Antibody mutations at the surface of a DUF2508 protein

The target is a DUF2508 domain-containing protein from Clostridia: MIFMFFSKKNASKQAYRRETNELKRQIELSKTAILSAQNQFEQVVDPTLVDCYIYELNAAQLRYQFLLRRLKKRELQEV

Starting antibody Fv, with heavy (HC) and light (LC) chains each numbered sequentially: VH: QITLKESGPTLVKPTQTLTLTCTVSGFSLSDYGFHWIRQPPGKALEWLGVIFYSGLKNYNAAFMSRLTITKDNSKNQVVLTMNNMDPVDTATYYCARSGKSKLALRYWGQGTLVTVSS VL: DIQMTQSPSSLSASVGDRVTITCKASQDIIYFLAWYQQKPGKAPKLLIYDATKRHTGVPDRFSGSGYGTDFTFTISSLQPEDIATYFCQQYLLLSPTFGQGTKLEIK

Folding the sequences together gives this model.
């Protein structure tokens, strides 16, 4: 009984930490996406592709901003 | 020699529309992002908006309801239009150039002071 | 919007002093930060971009460092002509924002 209770509590803590670490990994991938988009943007000369990369860059930056807010909210909820 | 020069009225009455023109020489408009920035006397810089190589625009949300930026590649001109001017809009207005995606402002015009008063 | 907070708002230093100004972003901006010098009655002038890189023609006494949210601008040996206001600017997003400025005076 005590062992099973202790095991369930540890599994919950591990799941929460796993979710937080996955969010941190997504943030790092989002940084890479921003840097990749900017590199592609600097290489483009075709006006239509410039438009495409401006929108892609803006979307990547908004995703990054969203993920940062989400991590901040989770960290403020931690004791 | 790369230059940007702002031109337009220096005095505007409240409710009127401000139109400022940035004339660019020494390079093509099609290669870079062009920005409008203002600075109220003794205050911080306020970014207003950008027009990119393709004609795509992005505006400061605080001003987007009354702000328009356009360009004319044949005249090498970037134009700011700002509706419904108010005395709080009194500022020096600058045009500036950045790269395509990195918006560090490498070249600035000298600025033009626009006073909004009765 | 990303808020940029500079400190100090003003400072006074002697010729030859090391001067340090900081800039804090309200969110992680990676390295997309620039520093500008503005002399009274003049347009701003780009000094540092991408947090650490000196713009062409900028003296090597000007330097920048930082990553993420905390950035530092340094003048290694203050010169009389360095009297100005200094601004940081983020450009992670396609809507750049500026710090409030730091007014630098010579004693």
């Amino acid at each position: 009984m005590i062992f099973m209770f202790f095991s369930k509590k540890n599994a919950s803590k591990q799941a929460y930490r796993r979710e937080t670490n996955e969010l941190k990994r997504q943030i790092e991938l989002s940084k890479t996406a921003i840097l990749s988009a900017q590199n592609q943007f600097e290489q483009v000369v075709d006006p239509t592709l410039v438009d495409c990369y401006i929108y892609e860059l803006n979307a990547a930056q908004l995703r990054y901003q969203f993920l940062l807010r989400r991590l901040k909210k989770r960290e403020l909820q931690e004791v | 020699q790369i230059t940007l020069k702002e031109s337009g009225p220096t005095l505007v009455k409240p409710t009127q529309t401000l139109t400022l023109t940035c004339t660019v020489s020494g390079f093509s408009l099609s290669d870079y992002g062009f920005h409008w920035i203002r600075q109220p006397p003794g205050k911080a810089l306020e970014w207003l908006g950008v027009i990119f190589y393709s004609g795509l625009k992005n505006y400061n949300a605080a001003f987007m309801s009354r702000l328009t930026i356009t360009k004319d590649n044949s005249k090498n001109q970037v134009v700011l239009t700002m509706n419904n001017m108010d005395p709080v809009d009194t500022a020096t207005y600058y045009c500036a150039r950045s790269g395509k995606s990195k918006l560090a402002l490498r070249y600035w015009g000298q600025g033009t002071l626009v006073t909004v008063s009765s | 919007d990303i808020q940029m907070t500079q400190s100090p708002s003003s400072l006074s230093a002697s010729v030859g002093d090391r001067v340090t100004i900081t800039c804090k972003a309200s969110q992680d901006i990676i390295y997309f930060l620039a520093w500008y010098q503005q002399k009274p009655g003049k347009a701003p002038k780009l000094l540092i971009y991408d947090a650490t890189k000196r713009h062409t023609g900028v003296p090597d006494r000007f330097s920048g460092s930082g990553y993420g949210t905390d950035f530092t601008f340094t003048i290694s040996s203050l010169q009389p002509e360095d009297i100005a206001t200094y601004f940081c600017q983020q450009y992670l997003l396609l809507s750049p924002t500026f710090g409030q400025g730091t007014k630098l005076e010579i004693k």

Every structure here is computed, and every statement about binding is inferred from those structures rather than measured.

1. The first mutant combines HC S54A, HC S101L and LC L94I. HC S54 hydrogen-bonds to target D51 (residues without a chain label are the target's), HC S101 touches F41 and bonds to E42, and LC L94 contacts N58 and Q61. The mutant ranks higher and becomes the incumbent. HC A54 rests against P47 and D51, HC L101 meets Q38, F41 and L57, and LC I94 stays on N58. Added nonpolar contact may outweigh the lost hydrogen bonds, though no single mutation can be credited.

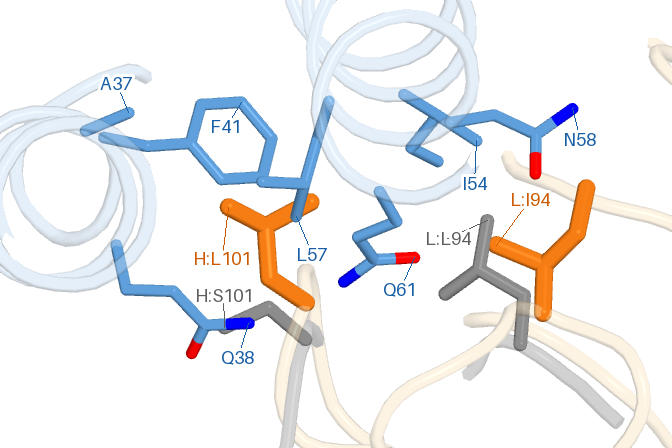
HC S101L and LC L94I near F41, L57 and N58, with old side chains gray, new ones orange and target residues blue. Each close-up shows one of several predicted models, with close polar atoms joined by dashes; a bond that most other predictions lack is treated as absent in the text.

2. HC L56D changes a leucine that lies against D51, I54 and Y55. Predicted binding is greatly reduced. The aspartate hydrogen-bonds to Y55 but loses I54 and sits close to D51, so charge repulsion probably compounds the loss of hydrophobic contact.

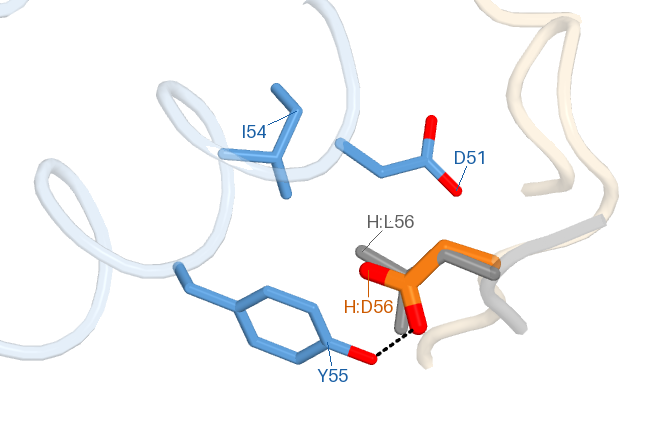
HC L56D beside D51, I54 and Y55.

3. HC F52L, HC L56S and HC K102R come together. HC F52 touches I54, HC L56 covers D51, I54 and Y55, and HC K102 grazes Q38 and E42. This mutant scores far below the incumbent. It cannot be placed reliably on the target, so contacts offer no explanation.

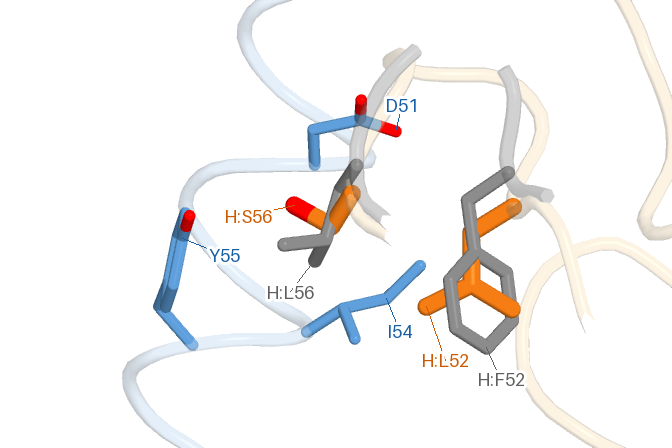
HC L56S and HC F52L, overlaid on the earlier pose, near D51, I54 and Y55.

4. HC L56S now appears alone, replacing the same leucine over D51, I54 and Y55. By the model, it is less likely to bind. Serine hydrogen-bonds to D51 and touches Y55 but does not reach I54. The milder penalty than with aspartate is consistent with losing nonpolar surface without adding repulsion.

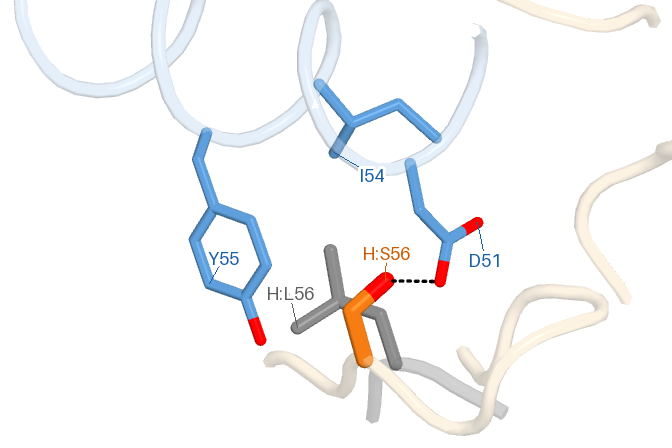
HC L56S beside D51, I54 and Y55.

5. HC L56M accompanies LC I30E and LC L93T. Besides the HC L56 contacts, this involves those of LC I30 with K31 and Y64, and of LC L93 with Q61 and Q65. The mutant ranks far lower. Methionine retains I54 and Y55, while LC E30 loses Y64 and LC T93 loses Q65. Thinner light-chain packing is a plausible cause, but it is not isolated.

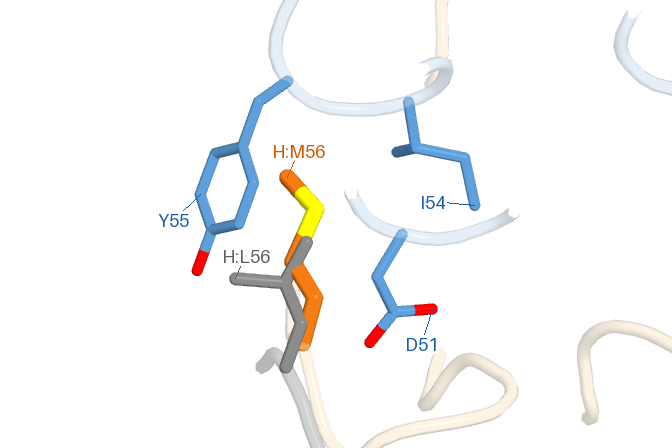
HC L56M beside D51, I54 and Y55.

6. HC Y53V, LC Y31I and LC L92A each shrink a side chain. HC Y53 contacts P47, V50 and D51, LC Y31 touches L35, and LC L92 leans on Y64 while its backbone bonds to Q61. Predicted binding is improved, and all three mutations carry forward. The smaller residues keep these contacts except Y64, and HC L101 gains target Y53 and a backbone bond to E42. Less bulk may let the loops settle more closely.

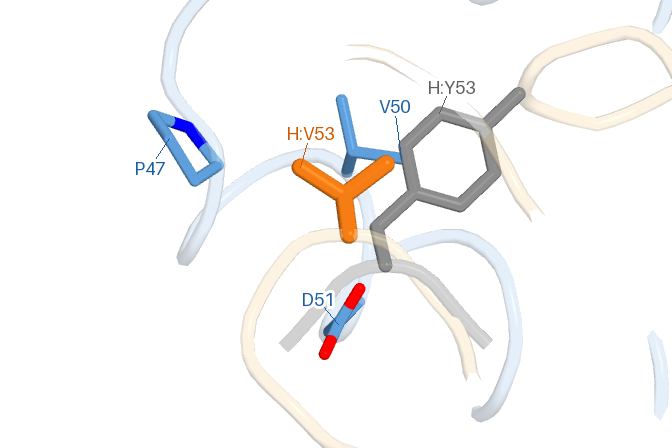
HC Y53V near P47, V50 and D51.

7. The next mutations are HC L56K, HC L101I and LC I30K. HC L56 covers D51, I54 and Y55; HC L101 sits among F41, Y53, I54 and L57; and LC I30 nestles against K31, I34, L35 and Y64. The mutant is far less likely to bind, by the model, and its placement is uncertain. Lysines may suit these largely nonpolar sites poorly, especially beside K31, though isoleucine's different branching could also matter.

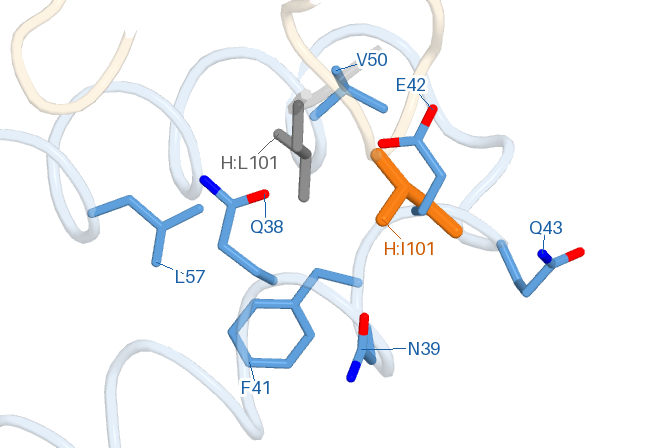
HC L101I, overlaid on the earlier pose, near F41, E42, V50 and L57.

8. LC I30L alone reshapes the side chain touching K31, I34, L35 and Y64. Predicted binding is essentially unchanged, and the incumbent keeps isoleucine. Leucine retains all but L35, suggesting that a similarly sized aliphatic residue serves about equally well.

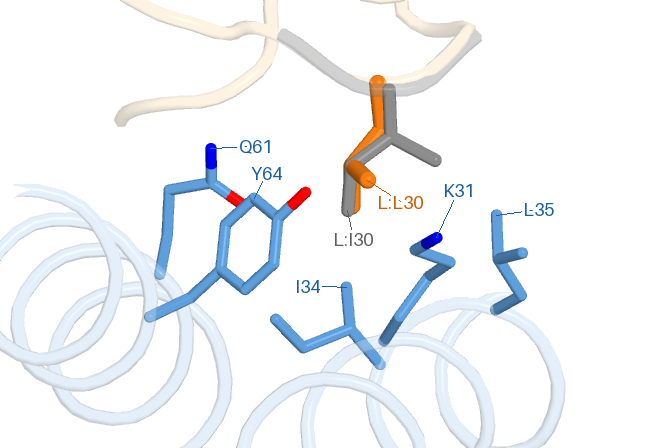
LC I30L among K31, I34, L35 and Y64.

9. LC I30S puts a small polar residue at the same K31, I34, L35 and Y64 site. It is predicted to destabilize the complex greatly. No reliable bound arrangement emerges, but the contrast with leucine suggests that this site needs hydrophobic bulk.

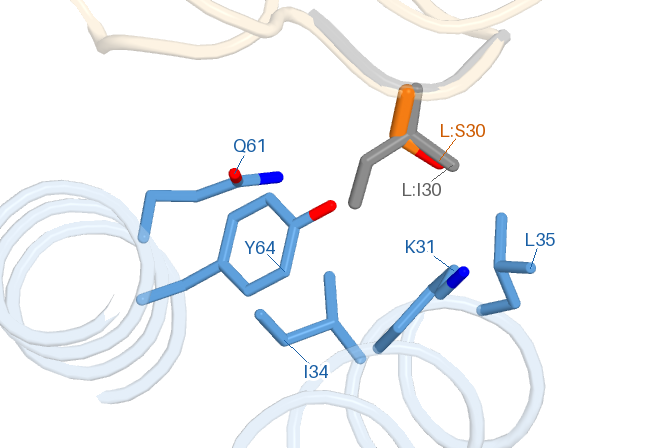
LC I30S with K31, I34, L35 and Y64.

10. HC K100H joins LC Q27H and LC A92Y. HC K100 hydrogen-bonds to E42 and V44 and touches V50, LC Q27 brushes Q65, and the LC A92 backbone bonds to Q61. The combination scores far below the incumbent. Both histidines keep the old partners, and LC Y92 adds Y64 and Q65, while LC I94 loses a backbone bond to N58. These contacts do not explain so large a drop.

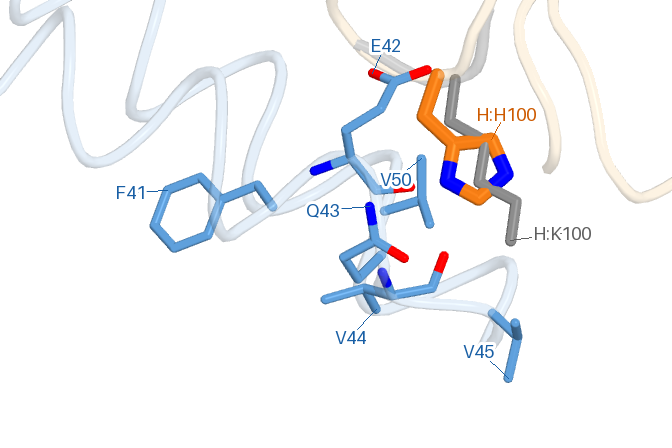
HC K100H near E42, V44 and V50.

11. HC F52L, by itself, replaces the ring that touches I54. It ranks higher and gives the new incumbent. Leucine reaches D51, I54 and Y55, and the HC K57 backbone gains a bond to Y55, although HC L56 loses I54 and HC K100 loses its bonds to E42 and V44. Leucine probably fits this helix face better. The drop in mutant 3 therefore seems to depend on the accompanying mutations.

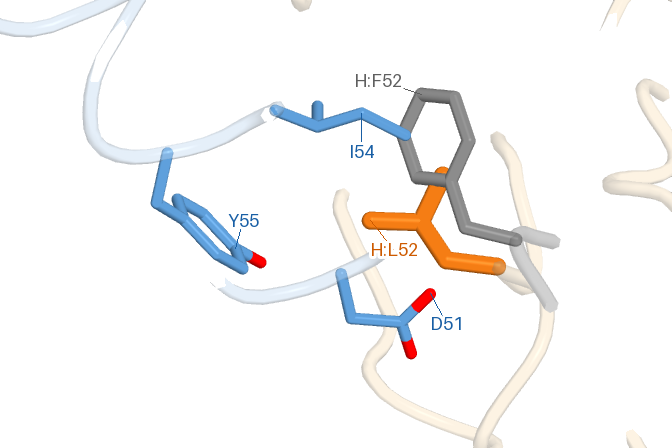
HC F52L beside D51, I54 and Y55.

12. LC D28T, LC I30W and LC I31T alter one loop. LC D28 bonds to Y64 by its side chain and to Q61 and Q65 by its backbone, and touches L68. LC I30 occupies its site by I34 and Y64, and LC I31 touches L35. Predicted binding is sharply reduced. Tryptophan keeps its predecessor's partners and bonds to Q61, but LC T28 retains only contact with Y64, and LC T31 trades L35 for a bond to Q38. Lost LC D28 bonds or crowding by tryptophan may be responsible.

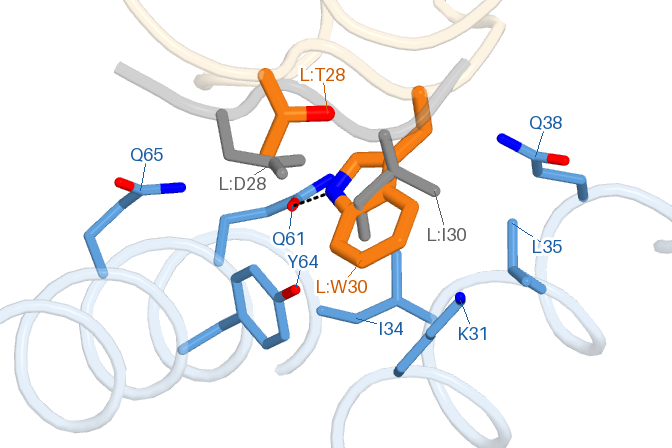
LC I30W and LC D28T near K31, I34, L35, Q61 and Y64.

13. This mutant carries HC V53K, HC K102Q and LC D28Y. HC V53 contacts P47, V50 and D51, HC K102 skims Q38, N39 and E42, and LC D28 bonds to Q61, Y64 and Q65. It ranks far lower, with no dependable placement. A charge beside P47 and V50, or a large ring replacing the aspartate, could be disruptive.

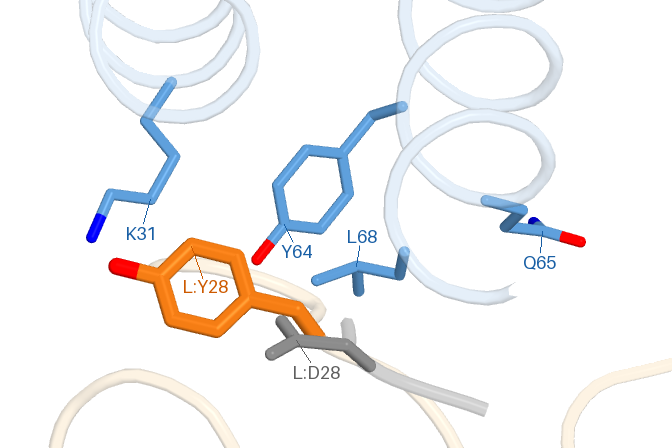
LC D28Y with K31, Y64, Q65 and L68.

14. HC G55L, HC L56W and LC I31W all add bulk. The HC G55 backbone bonds to D51, HC L56 rests on D51 and Y55, and LC I31 touches L35. By the model, binding becomes much less likely. Those contacts persist and HC W56 adds C52, while LC I30 loses K31. The contacts explain little, though crowding or strain from replacing glycine is possible.

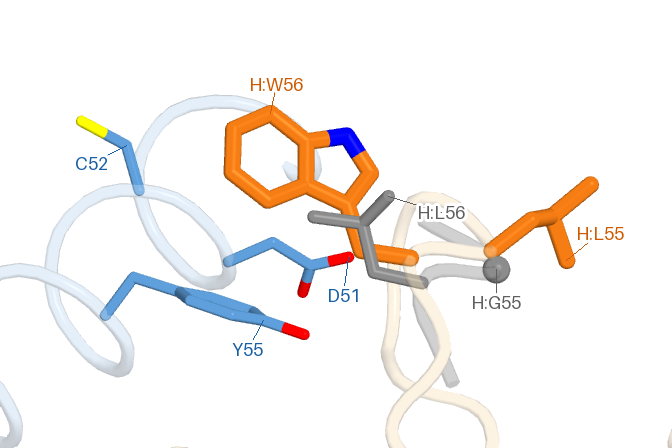
HC L56W and HC G55L near D51, C52 and Y55.

15. HC S30T comes with LC D28N and LC L93R. HC S30 lies at the edge of P47, LC D28 bonds to Q61, Y64 and Q65, and LC L93 meets Q61 and L62. The mutations are predicted to destabilize the complex strongly. LC N28 loses the bonds to Q61 and Y64, LC R93 keeps only L62, and HC T30 stays peripheral. A looser hold around Q61 and Y64 is a likely reason.

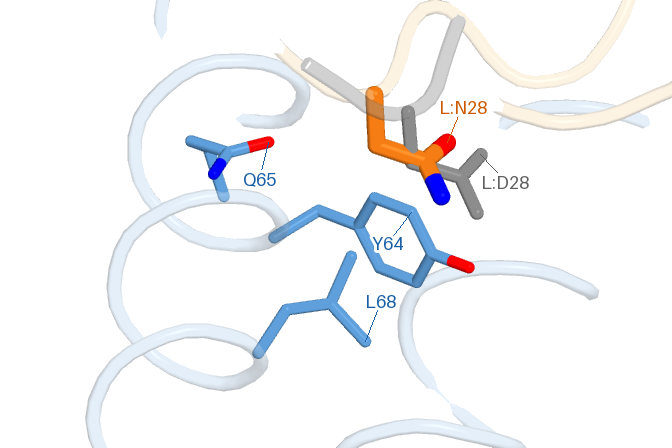
LC D28N near Y64, Q65 and L68.

16. HC L56I, LC D28Y and LC I94N change residues that contact, respectively, D51 and Y55; Q61, Y64, Q65 and L68; and I54, Y55 and N58. The mutant scores far below the incumbent. Its modelled position is too uncertain to interpret, though losing the aspartate's bonding and placing a polar group by I54 may both hurt.

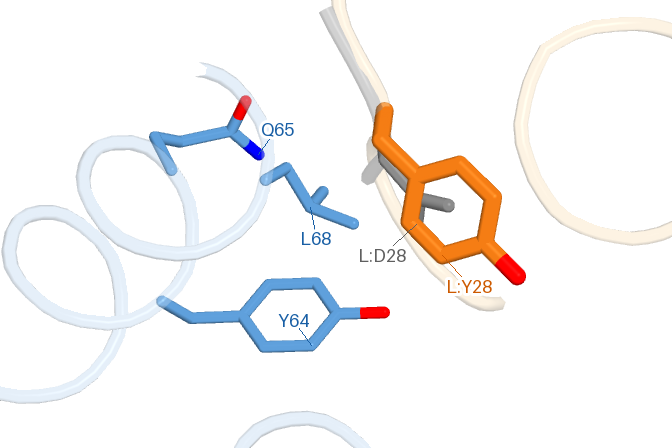
LC D28Y with Y64, Q65 and L68.

17. HC K100F is combined with LC A92N and LC L93N. HC K100 now only grazes V44, V45, V50 and I54, while LC A92 touches Q61 and LC L93 touches Q61 and L62. Predicted binding is greatly reduced. With no trustworthy bound structure, the cause cannot be assigned.

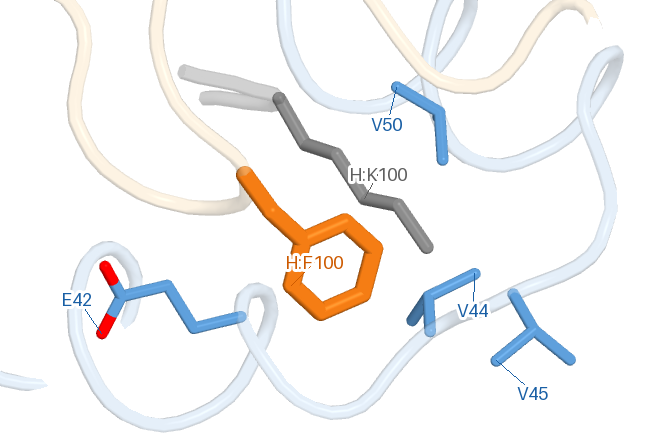
HC K100F, overlaid on the earlier pose, near E42, V44, V45 and V50.

The best design is mutant 11, carrying HC F52L, Y53V, S54A and S101L with LC Y31I, L92A and L94I. It ranks far higher than the start, and its interface is predicted with moderate confidence.

Its sequence: VH: QITLKESGPTLVKPTQTLTLTCTVSGFSLSDYGFHWIRQPPGKALEWLGVILVAGLKNYNAAFMSRLTITKDNSKNQVVLTMNNMDPVDTATYYCARSGKLKLALRYWGQGTLVTVSS VL: DIQMTQSPSSLSASVGDRVTITCKASQDIIIFLAWYQQKPGKAPKLLIYDATKRHTGVPDRFSGSGYGTDFTFTISSLQPEDIATYFCQQYALISPTFGQGTKLEIK

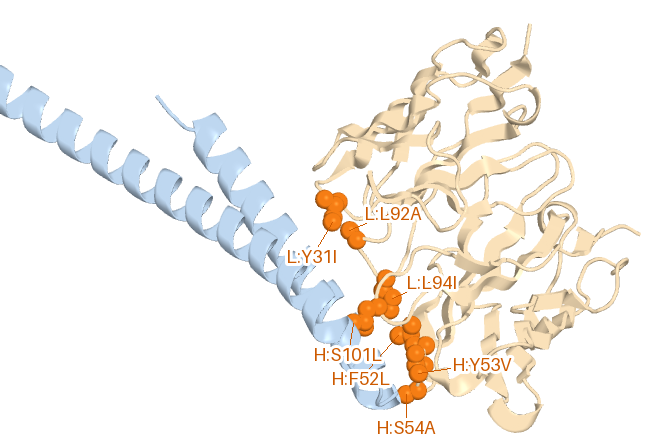
The final complex, with the target pale blue, the binder pale orange and side chains that differ from the start as orange spheres.

Against this mostly helical surface, the predictions favor small to medium aliphatic side chains supported by backbone hydrogen bonds. HC L52, V53, A54 and L56 cover target P47, V50, D51, I54 and Y55, while their loop's backbone bonds to D51. HC L101 covers F41, V50 and I54, and LC I94 meets I54, Y55 and N58. Isoleucine or leucine suits LC position 30, against K31, I34 and Y64, with LC I31 and LC F32 on L35. LC A92 and LC L93 lie against Q61. LC D28 supplies polar contacts around Y64 and appears worth keeping, although it is only ever replaced alongside other mutations.

The predictions disfavor serine at HC position 56 or LC position 30, and aspartate at HC position 56, beside D51. Less directly, the combined mutants argue against adding charges or large aromatic rings at the aliphatic positions, even when new contacts appear.